Biochemist: A tryptophan on a target helix sits amid the modelled binding site. The target is an archaeal HTH arsR-type domain-containing protein: MSNKRSKTTTDSGEETKVYHQRYLNAMNNPLRRKILRVLNNGKTSFEDLTIKTGLDKFALEWHLSILENGFCVEKESHNGKLFYRLTQEGKVVNFIK

The binder is a nanobody, numbered sequentially, starting from: QVQLVESGGGLVQAGGSLRLSCAASGRTSSIYAIGWFRQAPGKEREFVAAITWDEDFTYYADSVKGRFTISRDNAKNTVYLQMNSLKPEDTAVYYCAAELPDPSYNPRAAFDYWGQGTQVTVSS

Computed backbone of the complex, before any changes:
Amino acid sequence: MSNKRSKTTTDSGEETKVYHQRYLNAMNNPLRRKILRVLNNGKTSFEDLTIKTGLDKFALEWHLSILENGFCVEKESHNGKLFYRLTQEGKVVNFIK
Amino acid sequence: QVQLVESGGGLVQAGGSLRLSCAASGRTSSIYAIGWFRQAPGKEREFVAAITWDEDFTYYADSVKGRFTISRDNAKNTVYLQMNSLKPEDTAVYYCAAELPDPSYNPRAAFDYWGQGTQVTVSS
């Protein structure tokens, strides 16, 4: 028996649709897929992402915010430095173009 | 192919409010997101806030969180920036810009189309 209701049981149709749309929007951009492929090689600092992707700072911040909103990446702070890592959802990039 | 026109700038006292508008025209069905940026004299252009066109994802710079609210009216092809609790450091030219998921967009920049800007001046 379940002792905890899923987040999807209230307004679940709308929340599920929003969740899928956020994920699809995150994946539906070649620059964001490039970022995910870099992260597939290991967690990467913000600075190294600018080098490896060729994106300027503002473009990278925007794309990363969309990827976080789509559950594809997570950020973490280590010694005051910002790093990004790929989630399970983000690893799907390995099976699409 | 996308044109953006900002309006609503002006002079306001610290603590006051302004609402900026970004009216989009042309191939607006191709817009993925609209962002606001600002540039103060002698400083680099900085990101302020952005909103996606088809979903209500918003993203704010830390310096404006809790004070600024971005919203959109897709029927009017317009994005708004409600700026509350304004400070002198918010003084800048404010630009709106559009992200398009077009294959030809600039691979180094998130936002390809820019308005001409509207001046916001916050006096102490």
């Amino acid at each position: 028996m379940s002792n905890k209701r899923s987040k999807t049981t209230t307004d679940s149709g709308e929340e599920t649709k929003v969740y899928h749309q956020r994920y699809l929007n995150a994946m539906n951009n070649p620059l964001r897929r490039k970022i995910l492929r870099v992260l597939n090689n290991g967690k990467t600092s913000f600075e190294d992402l600018t080098i490896k992707t060729g994106l300027d700072k503002f473009a990278l911040e925007w794309h990363l915010s969309i990827l976080e909103n789509g559950f594809c990446v997570e950020k973490e702070s280590h010694n005051g430095k910002l790093f990004y890592r790929l989630t399970q959802e983000g690893k799907v990039v390995n099976f699409i173009k | 192919q996308v044109q953006l026109v900002e309006s609503g700038g002006g002079l306001v006292q610290a603590g006051g409010s302004l609402r900026l508008s970004c009216a989009a025209s042309g191939r607006t069905s191709s817009i993925y997101a609209i962002g606001w940026f600002r540039q103060a004299p002698g400083k680099e252009r900085e990101f302020v806030a952005a909103i996606t066109w088809d979903e209500d994802f918003t993203y704010y710079a830390d310096s404006v969180k809790g004070r600024f609210t971005i919203s959109r009216d897709n029927a009017k092809n317009t994005v708004y920036l409600q700026m509350n609790s304004l400070k002198p450091e918010d003084t800048a030219v404010y630009y709106c810009a559009a992200e398009l998921p077009d294959p030809s967009y600039n691979p180094r920049a998130a936002f390809d189309y820019w308005g001409q800007g509207t001046q916001v001046t916050v006096s102490s």

Structural biologist: That is the target's Trp62, ringed by side chains from the binder's CDR2 and CDR3. Every structure and effect here is a prediction, with no binding measurements behind it.

Biochemist: Does F111Y, in CDR3, improve binding, or is it a liability?

Structural biologist: It's a predicted liability. The binder's Phe111 rests against the target's Trp62, and with tyrosine the complex cannot be placed reliably. The hydroxyl may not suit this nonpolar contact.

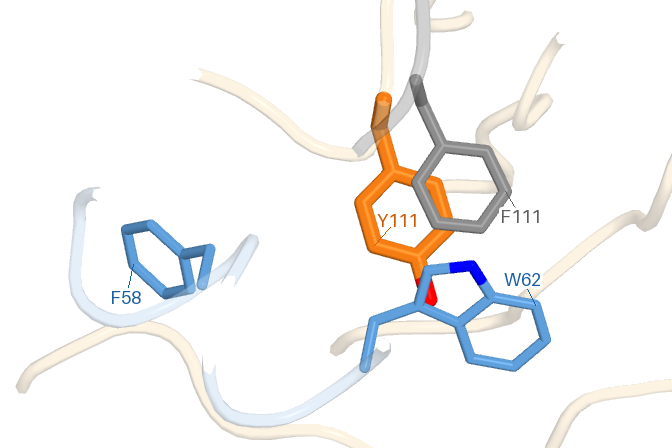
F111Y near target Phe58 and Trp62, with the old side chain gray, the new one orange and target residues blue. Here and below, any dashes link polar atoms that lie close in one sampled model; a bond that most other predictions lack is treated as absent in the text.

Biochemist: Does F57I, in CDR2, weaken the interaction?

Structural biologist: Yes, in the prediction. The binder's Phe57 covers target Ser65, Ile66 and Asn69, whereas isoleucine yields no dependable arrangement. A branched chain probably cannot replace the flat ring.

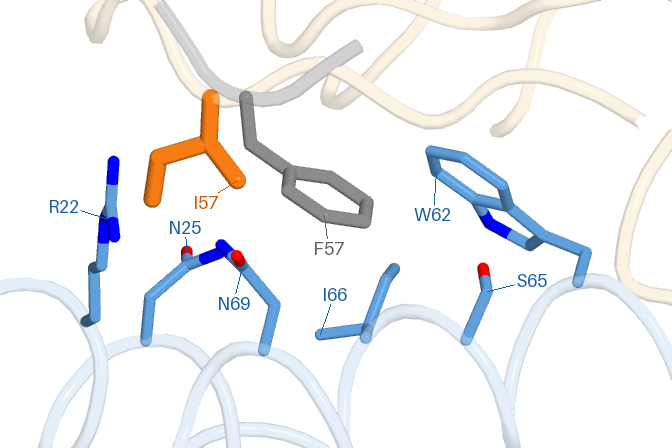
F57I near target Ser65, Ile66 and Asn69.

Biochemist: Is R108Y, in CDR3, an improvement over the running best?

Structural biologist: No, it's predicted to be on par, so Arg108 stays. Its hydrogen bond to the target's Gly54 backbone gives way to tyrosine grazing Leu31 and Lys34, while binder Tyr32 reaches target Ile66. That bond seems dispensable.

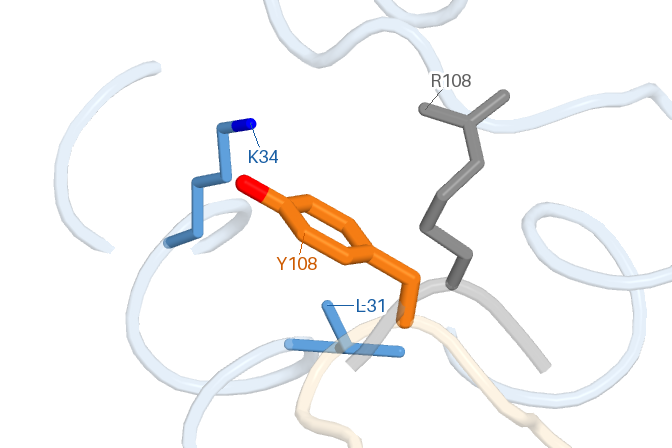
R108Y near target Leu31 and Lys34, with the old binder overlaid on the new pose.

Biochemist: Is E55R/N106D/F111Y tolerated without loss of affinity?

Structural biologist: No, predicted affinity falls, and the pose becomes uncertain. In CDR2, Glu55 lies against target Arg22 and hydrogen-bonds to Asn25, so an arginine there could be repelled. But CDR3's Asn106, which skims target Leu31, changes too, and F111Y hurts even alone.

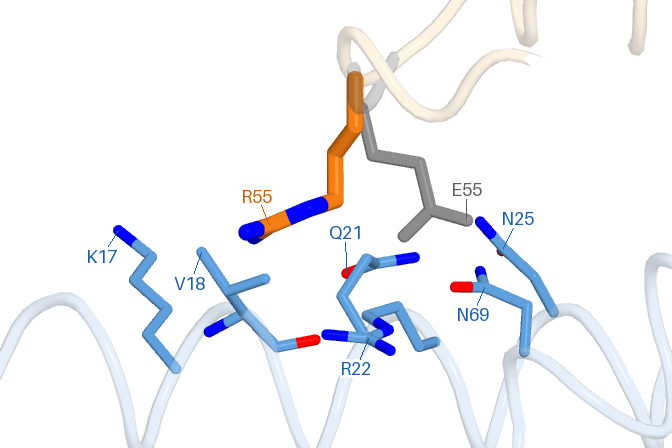
E55R near target Arg22 and Asn25, overlaid on the earlier pose.

Biochemist: Does Y32L/T52P/F57Y favour binding or disfavour it?

Structural biologist: The prediction disfavours it, with no trustworthy pose. CDR1's Tyr32 hydrogen-bonds to the target's Asn25 backbone, which leucine's side chain cannot do. Proline might distort CDR2 beside target Trp62, and Phe57 gains a hydroxyl. Their effects can't be separated.

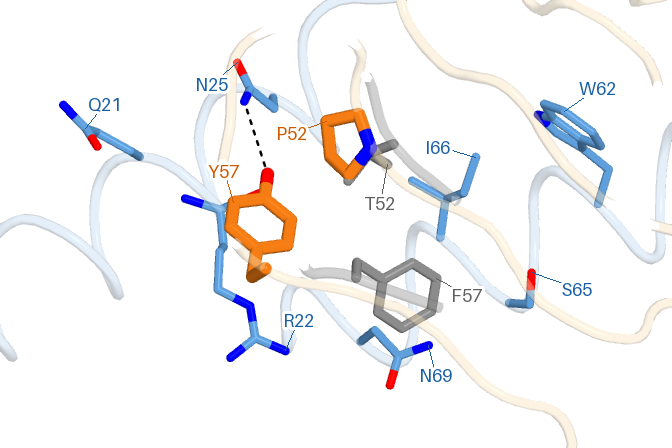
F57Y and T52P near target Trp62, Ser65, Ile66 and Asn69.

Biochemist: Does W53L, in CDR2, help binding or hinder it?

Structural biologist: Predicted binding improves greatly, making this the running best. Neither side chain contacts the target consistently, so the effect is presumably indirect. Binder Tyr32 now leans on target Ile66 and Glu55 on Asn25, while Glu99 loses its packing against Trp62. Perhaps less bulk lets the loops settle.

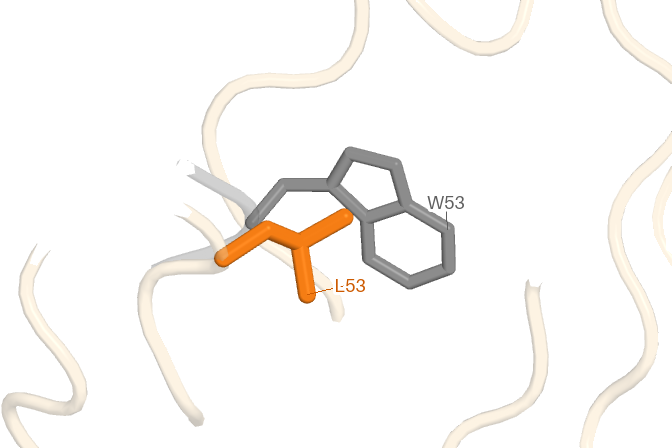
W53L, with no target residue close enough to draw.

Biochemist: Does Y32R/E55D/P107S weaken the interaction?

Structural biologist: Yes, it's modelled as weaker. The binder's Arg32 bonds to the target's Asn28 backbone but gives up tyrosine's packing against Asn25 and Ile66. Asp55 still touches Asn25, without glutamate's hydrogen bonds. CDR3's Ser107, like the proline, only brushes target Leu31 and Leu55. Either loss could matter.

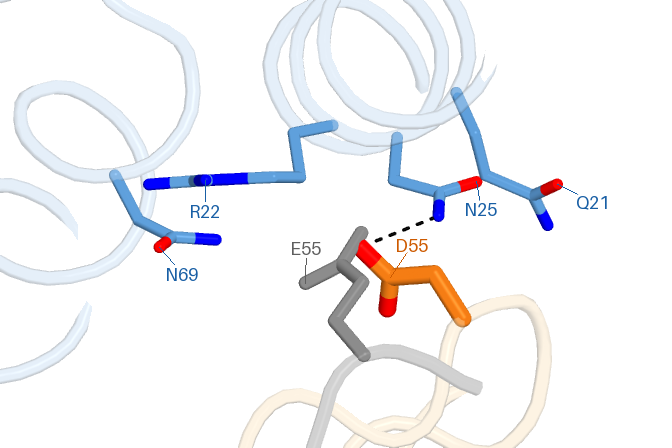
E55D near target Arg22, Asn25 and Asn69.

Biochemist: Is E55D alone an improvement over the running best?

Structural biologist: No, it's a large predicted step backward. The binder's Glu55 lies along target Arg22 and Asn25, hydrogen-bonding to Asn25 and Asn69. Aspartate gives no reliable pose; one methylene shorter, it probably cannot span those partners in this background.

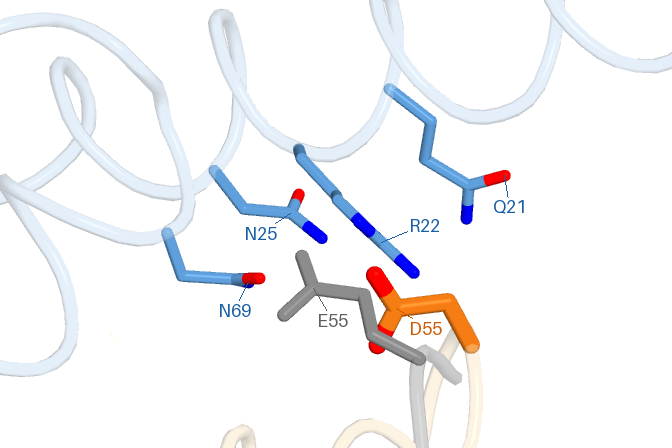
E55D near target Gln21, Arg22, Asn25 and Asn69.

Biochemist: Is A110S, in CDR3, tolerated?

Structural biologist: No, some computed affinity is lost. The binder's Ala110 nestles against target Phe58, Ala59 and Trp62. Serine meets them only loosely, and binder Arg108 loses its bond to Gly54. This niche seems to prefer a nonpolar group.

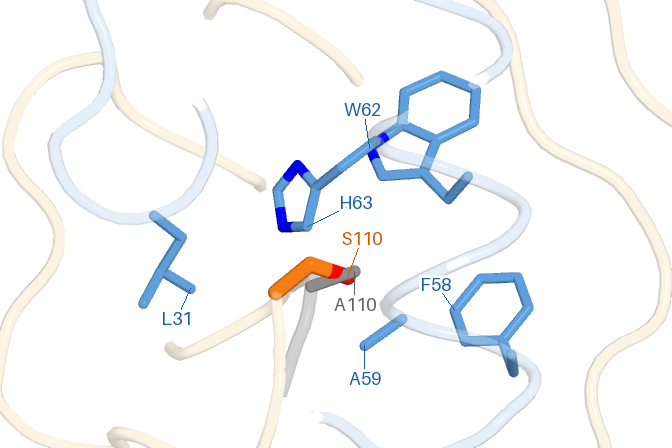
A110S near target Phe58, Ala59 and Trp62.

Biochemist: Does Y32F/D54N/E55D favour binding or disfavour it?

Structural biologist: The prediction favours it, and it becomes the running best. The binder's Phe32 keeps the packing against target Asn25 and Ile66. In CDR2, Asp54 is only marginally in contact, whereas Asn54 hydrogen-bonds to Asn25, as does Asp55. Since E55D alone does badly, its companions apparently compensate, perhaps partly by removing the neighbouring negative charge.

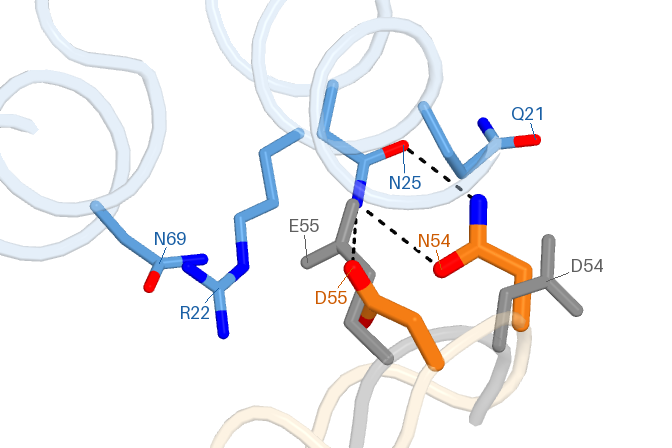
E55D and D54N near target Gln21, Arg22, Asn25 and Asn69.

Biochemist: In this background, is F57I a gain or a liability?

Structural biologist: A severe predicted liability. The binder's Phe57 spans target Trp62, Ser65, Ile66 and Asn69; isoleucine ends up at Arg22. Binder Tyr59 shifts toward Ile66 and Asn69, and framework Phe47 leaves target Phe58. The ring appears to hold the nanobody in register.

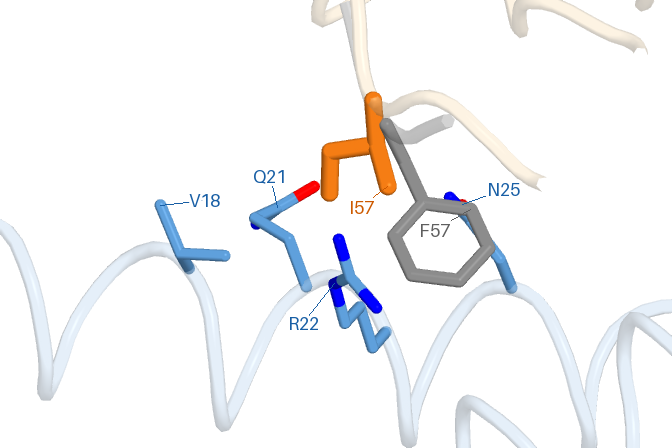
F57I near target Arg22, with the old binder overlaid on the new pose.

Biochemist: Does F111Y weaken the interaction here?

Structural biologist: Yes, the computed interaction weakens, although the binder's Tyr111 keeps the packing against target Trp62 and adds a hydrogen bond to it. That bond may not repay stripping water from the hydroxyl.

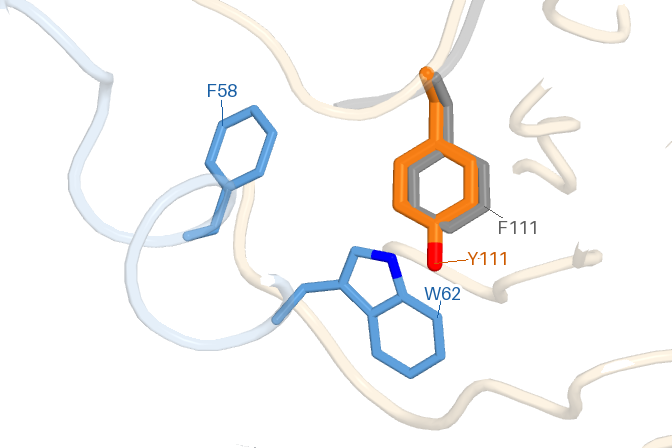
F111Y near target Phe58 and Trp62.

Biochemist: Is Y59H/E99W/R108F an improvement over the running best?

Structural biologist: No, it's predicted to be far worse, with no credible pose. CDR3's Glu99 forms a salt bridge with target Arg32 and hydrogen bonds to Asn29 and Trp62, a network tryptophan cannot reproduce. That is a plausible cause, but Tyr59, against target Glu61, Trp62 and Ser65, and the lightly engaged Arg108 change too.

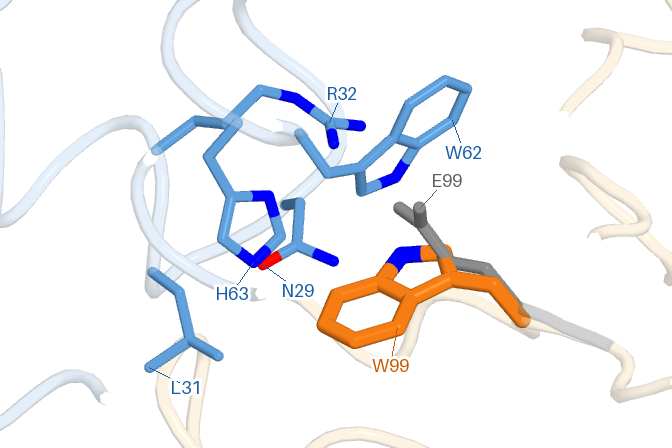
E99W near target Asn29, Arg32 and Trp62, overlaid on the earlier pose.

Biochemist: Is the reversion F32Y tolerated without loss of affinity?

Structural biologist: No, predicted affinity drops sharply. The binder's Phe32 touches target Asn25 and Ile66, while tyrosine keeps only Asn25. So phenylalanine matters in this background, possibly because a hydroxyl keeps the ring from seating beside the current CDR2.

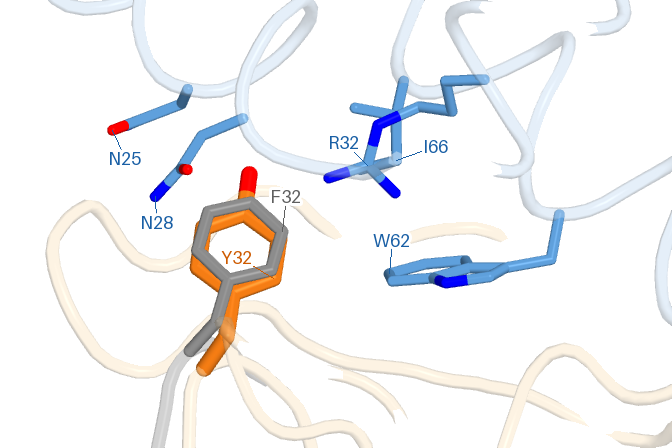
F32Y near target Asn25 and Ile66.

Biochemist: Does Y59H alone, in CDR2, favour binding?

Structural biologist: It does in the prediction, and this mutant becomes the running best. Histidine keeps tyrosine's packing against target Trp62 and Ser65 and turns the Glu61 contact into a hydrogen bond. Framework Phe47 also reaches target Glu61, and Trp114 reaches Phe58. A compact ring with a donor seems to fit well.

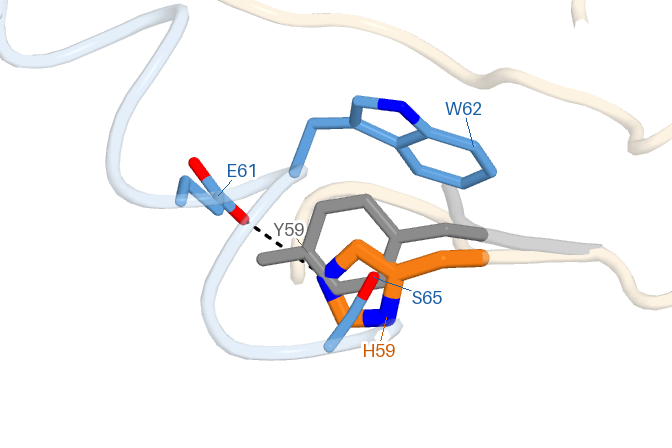
Y59H near target Glu61, Trp62 and Ser65.

Biochemist: Does R108K improve binding, or is it a liability?

Structural biologist: Neither; it's predicted to be neutral, and arginine stays. The binder's Arg108 now has a salt bridge and a backbone-to-backbone hydrogen bond with target Asp56. Lysine keeps only the latter, suggesting the bridge adds little.

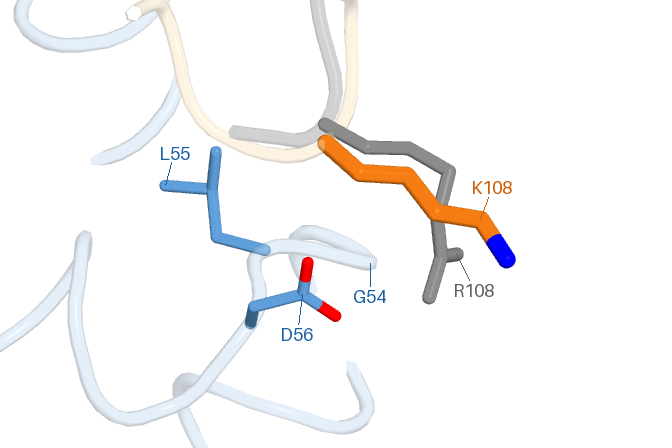
R108K near target Gly54, Leu55 and Asp56.

Biochemist: Does H59R weaken the interaction?

Structural biologist: Yes, as modelled. Arginine forms a salt bridge with target Glu61 and still touches Trp62, but loses Ser65. Framework Phe47 parts from target Glu61 and Trp62, and Arg45 from Phe58. The charge pairing seems not to offset that lost packing.

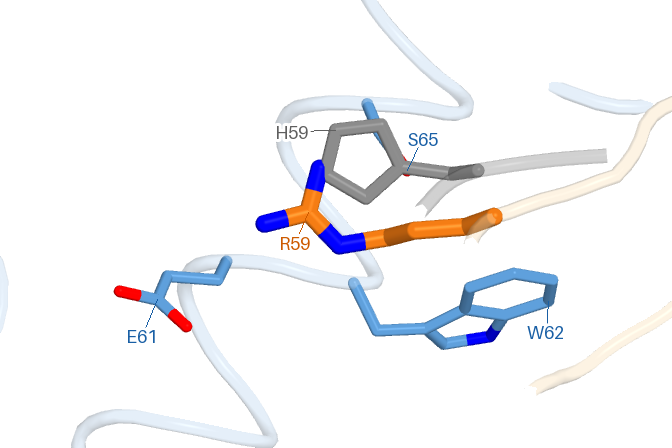
H59R near target Glu61, Trp62 and Ser65.

Biochemist: Which design comes out best overall?

Structural biologist: The one carrying Y32F/W53L/D54N/E55D/Y59H, with a confidently modelled interface and far better predicted binding than the start: QVQLVESGGGLVQAGGSLRLSCAASGRTSSIFAIGWFRQAPGKEREFVAAITLNDDFTHYADSVKGRFTISRDNAKNTVYLQMNSLKPEDTAVYYCAAELPDPSYNPRAAFDYWGQGTQVTVSS

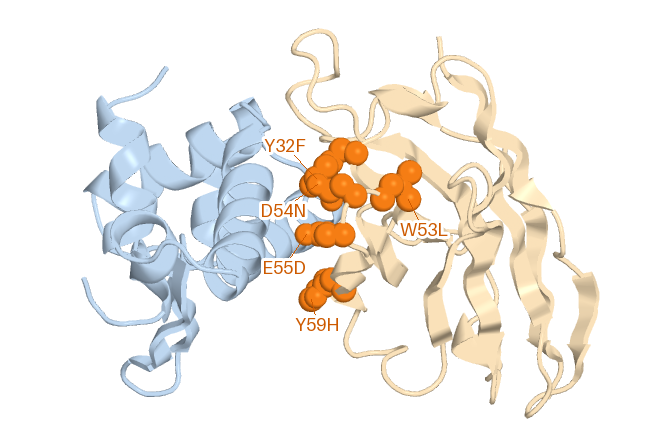
The final complex, with the target pale blue, the binder pale orange and side chains that differ from the start as orange spheres.

Biochemist: So what does this target want from a binder?

Structural biologist: The predictions favour a largely nonpolar cradle for its Trp62, including binder Ala33, Phe47, Ala50, Phe57 and Phe111, with small Ala110 nearby. Framework Phe37, Arg45, Phe47 and Trp114 cover target Phe58, and binder Phe32 and Phe57 cover Ile66.

Around that core, they favour well-placed polar groups: binder Glu99 facing target Arg32, Asn29 and Trp62, His59 facing Glu61, and Asn54 with Asp55 facing Asn25. Binder position 53 does better with leucine than tryptophan, and 108 is comparatively forgiving.

They argue against hydroxyls at binder positions 110 and 111, and at 32 with the final CDR2, as well as isoleucine at 57, arginine at 59 and shortening Glu55 on its own. Here, an added hydrogen bond or salt bridge is a poor trade when packing suffers.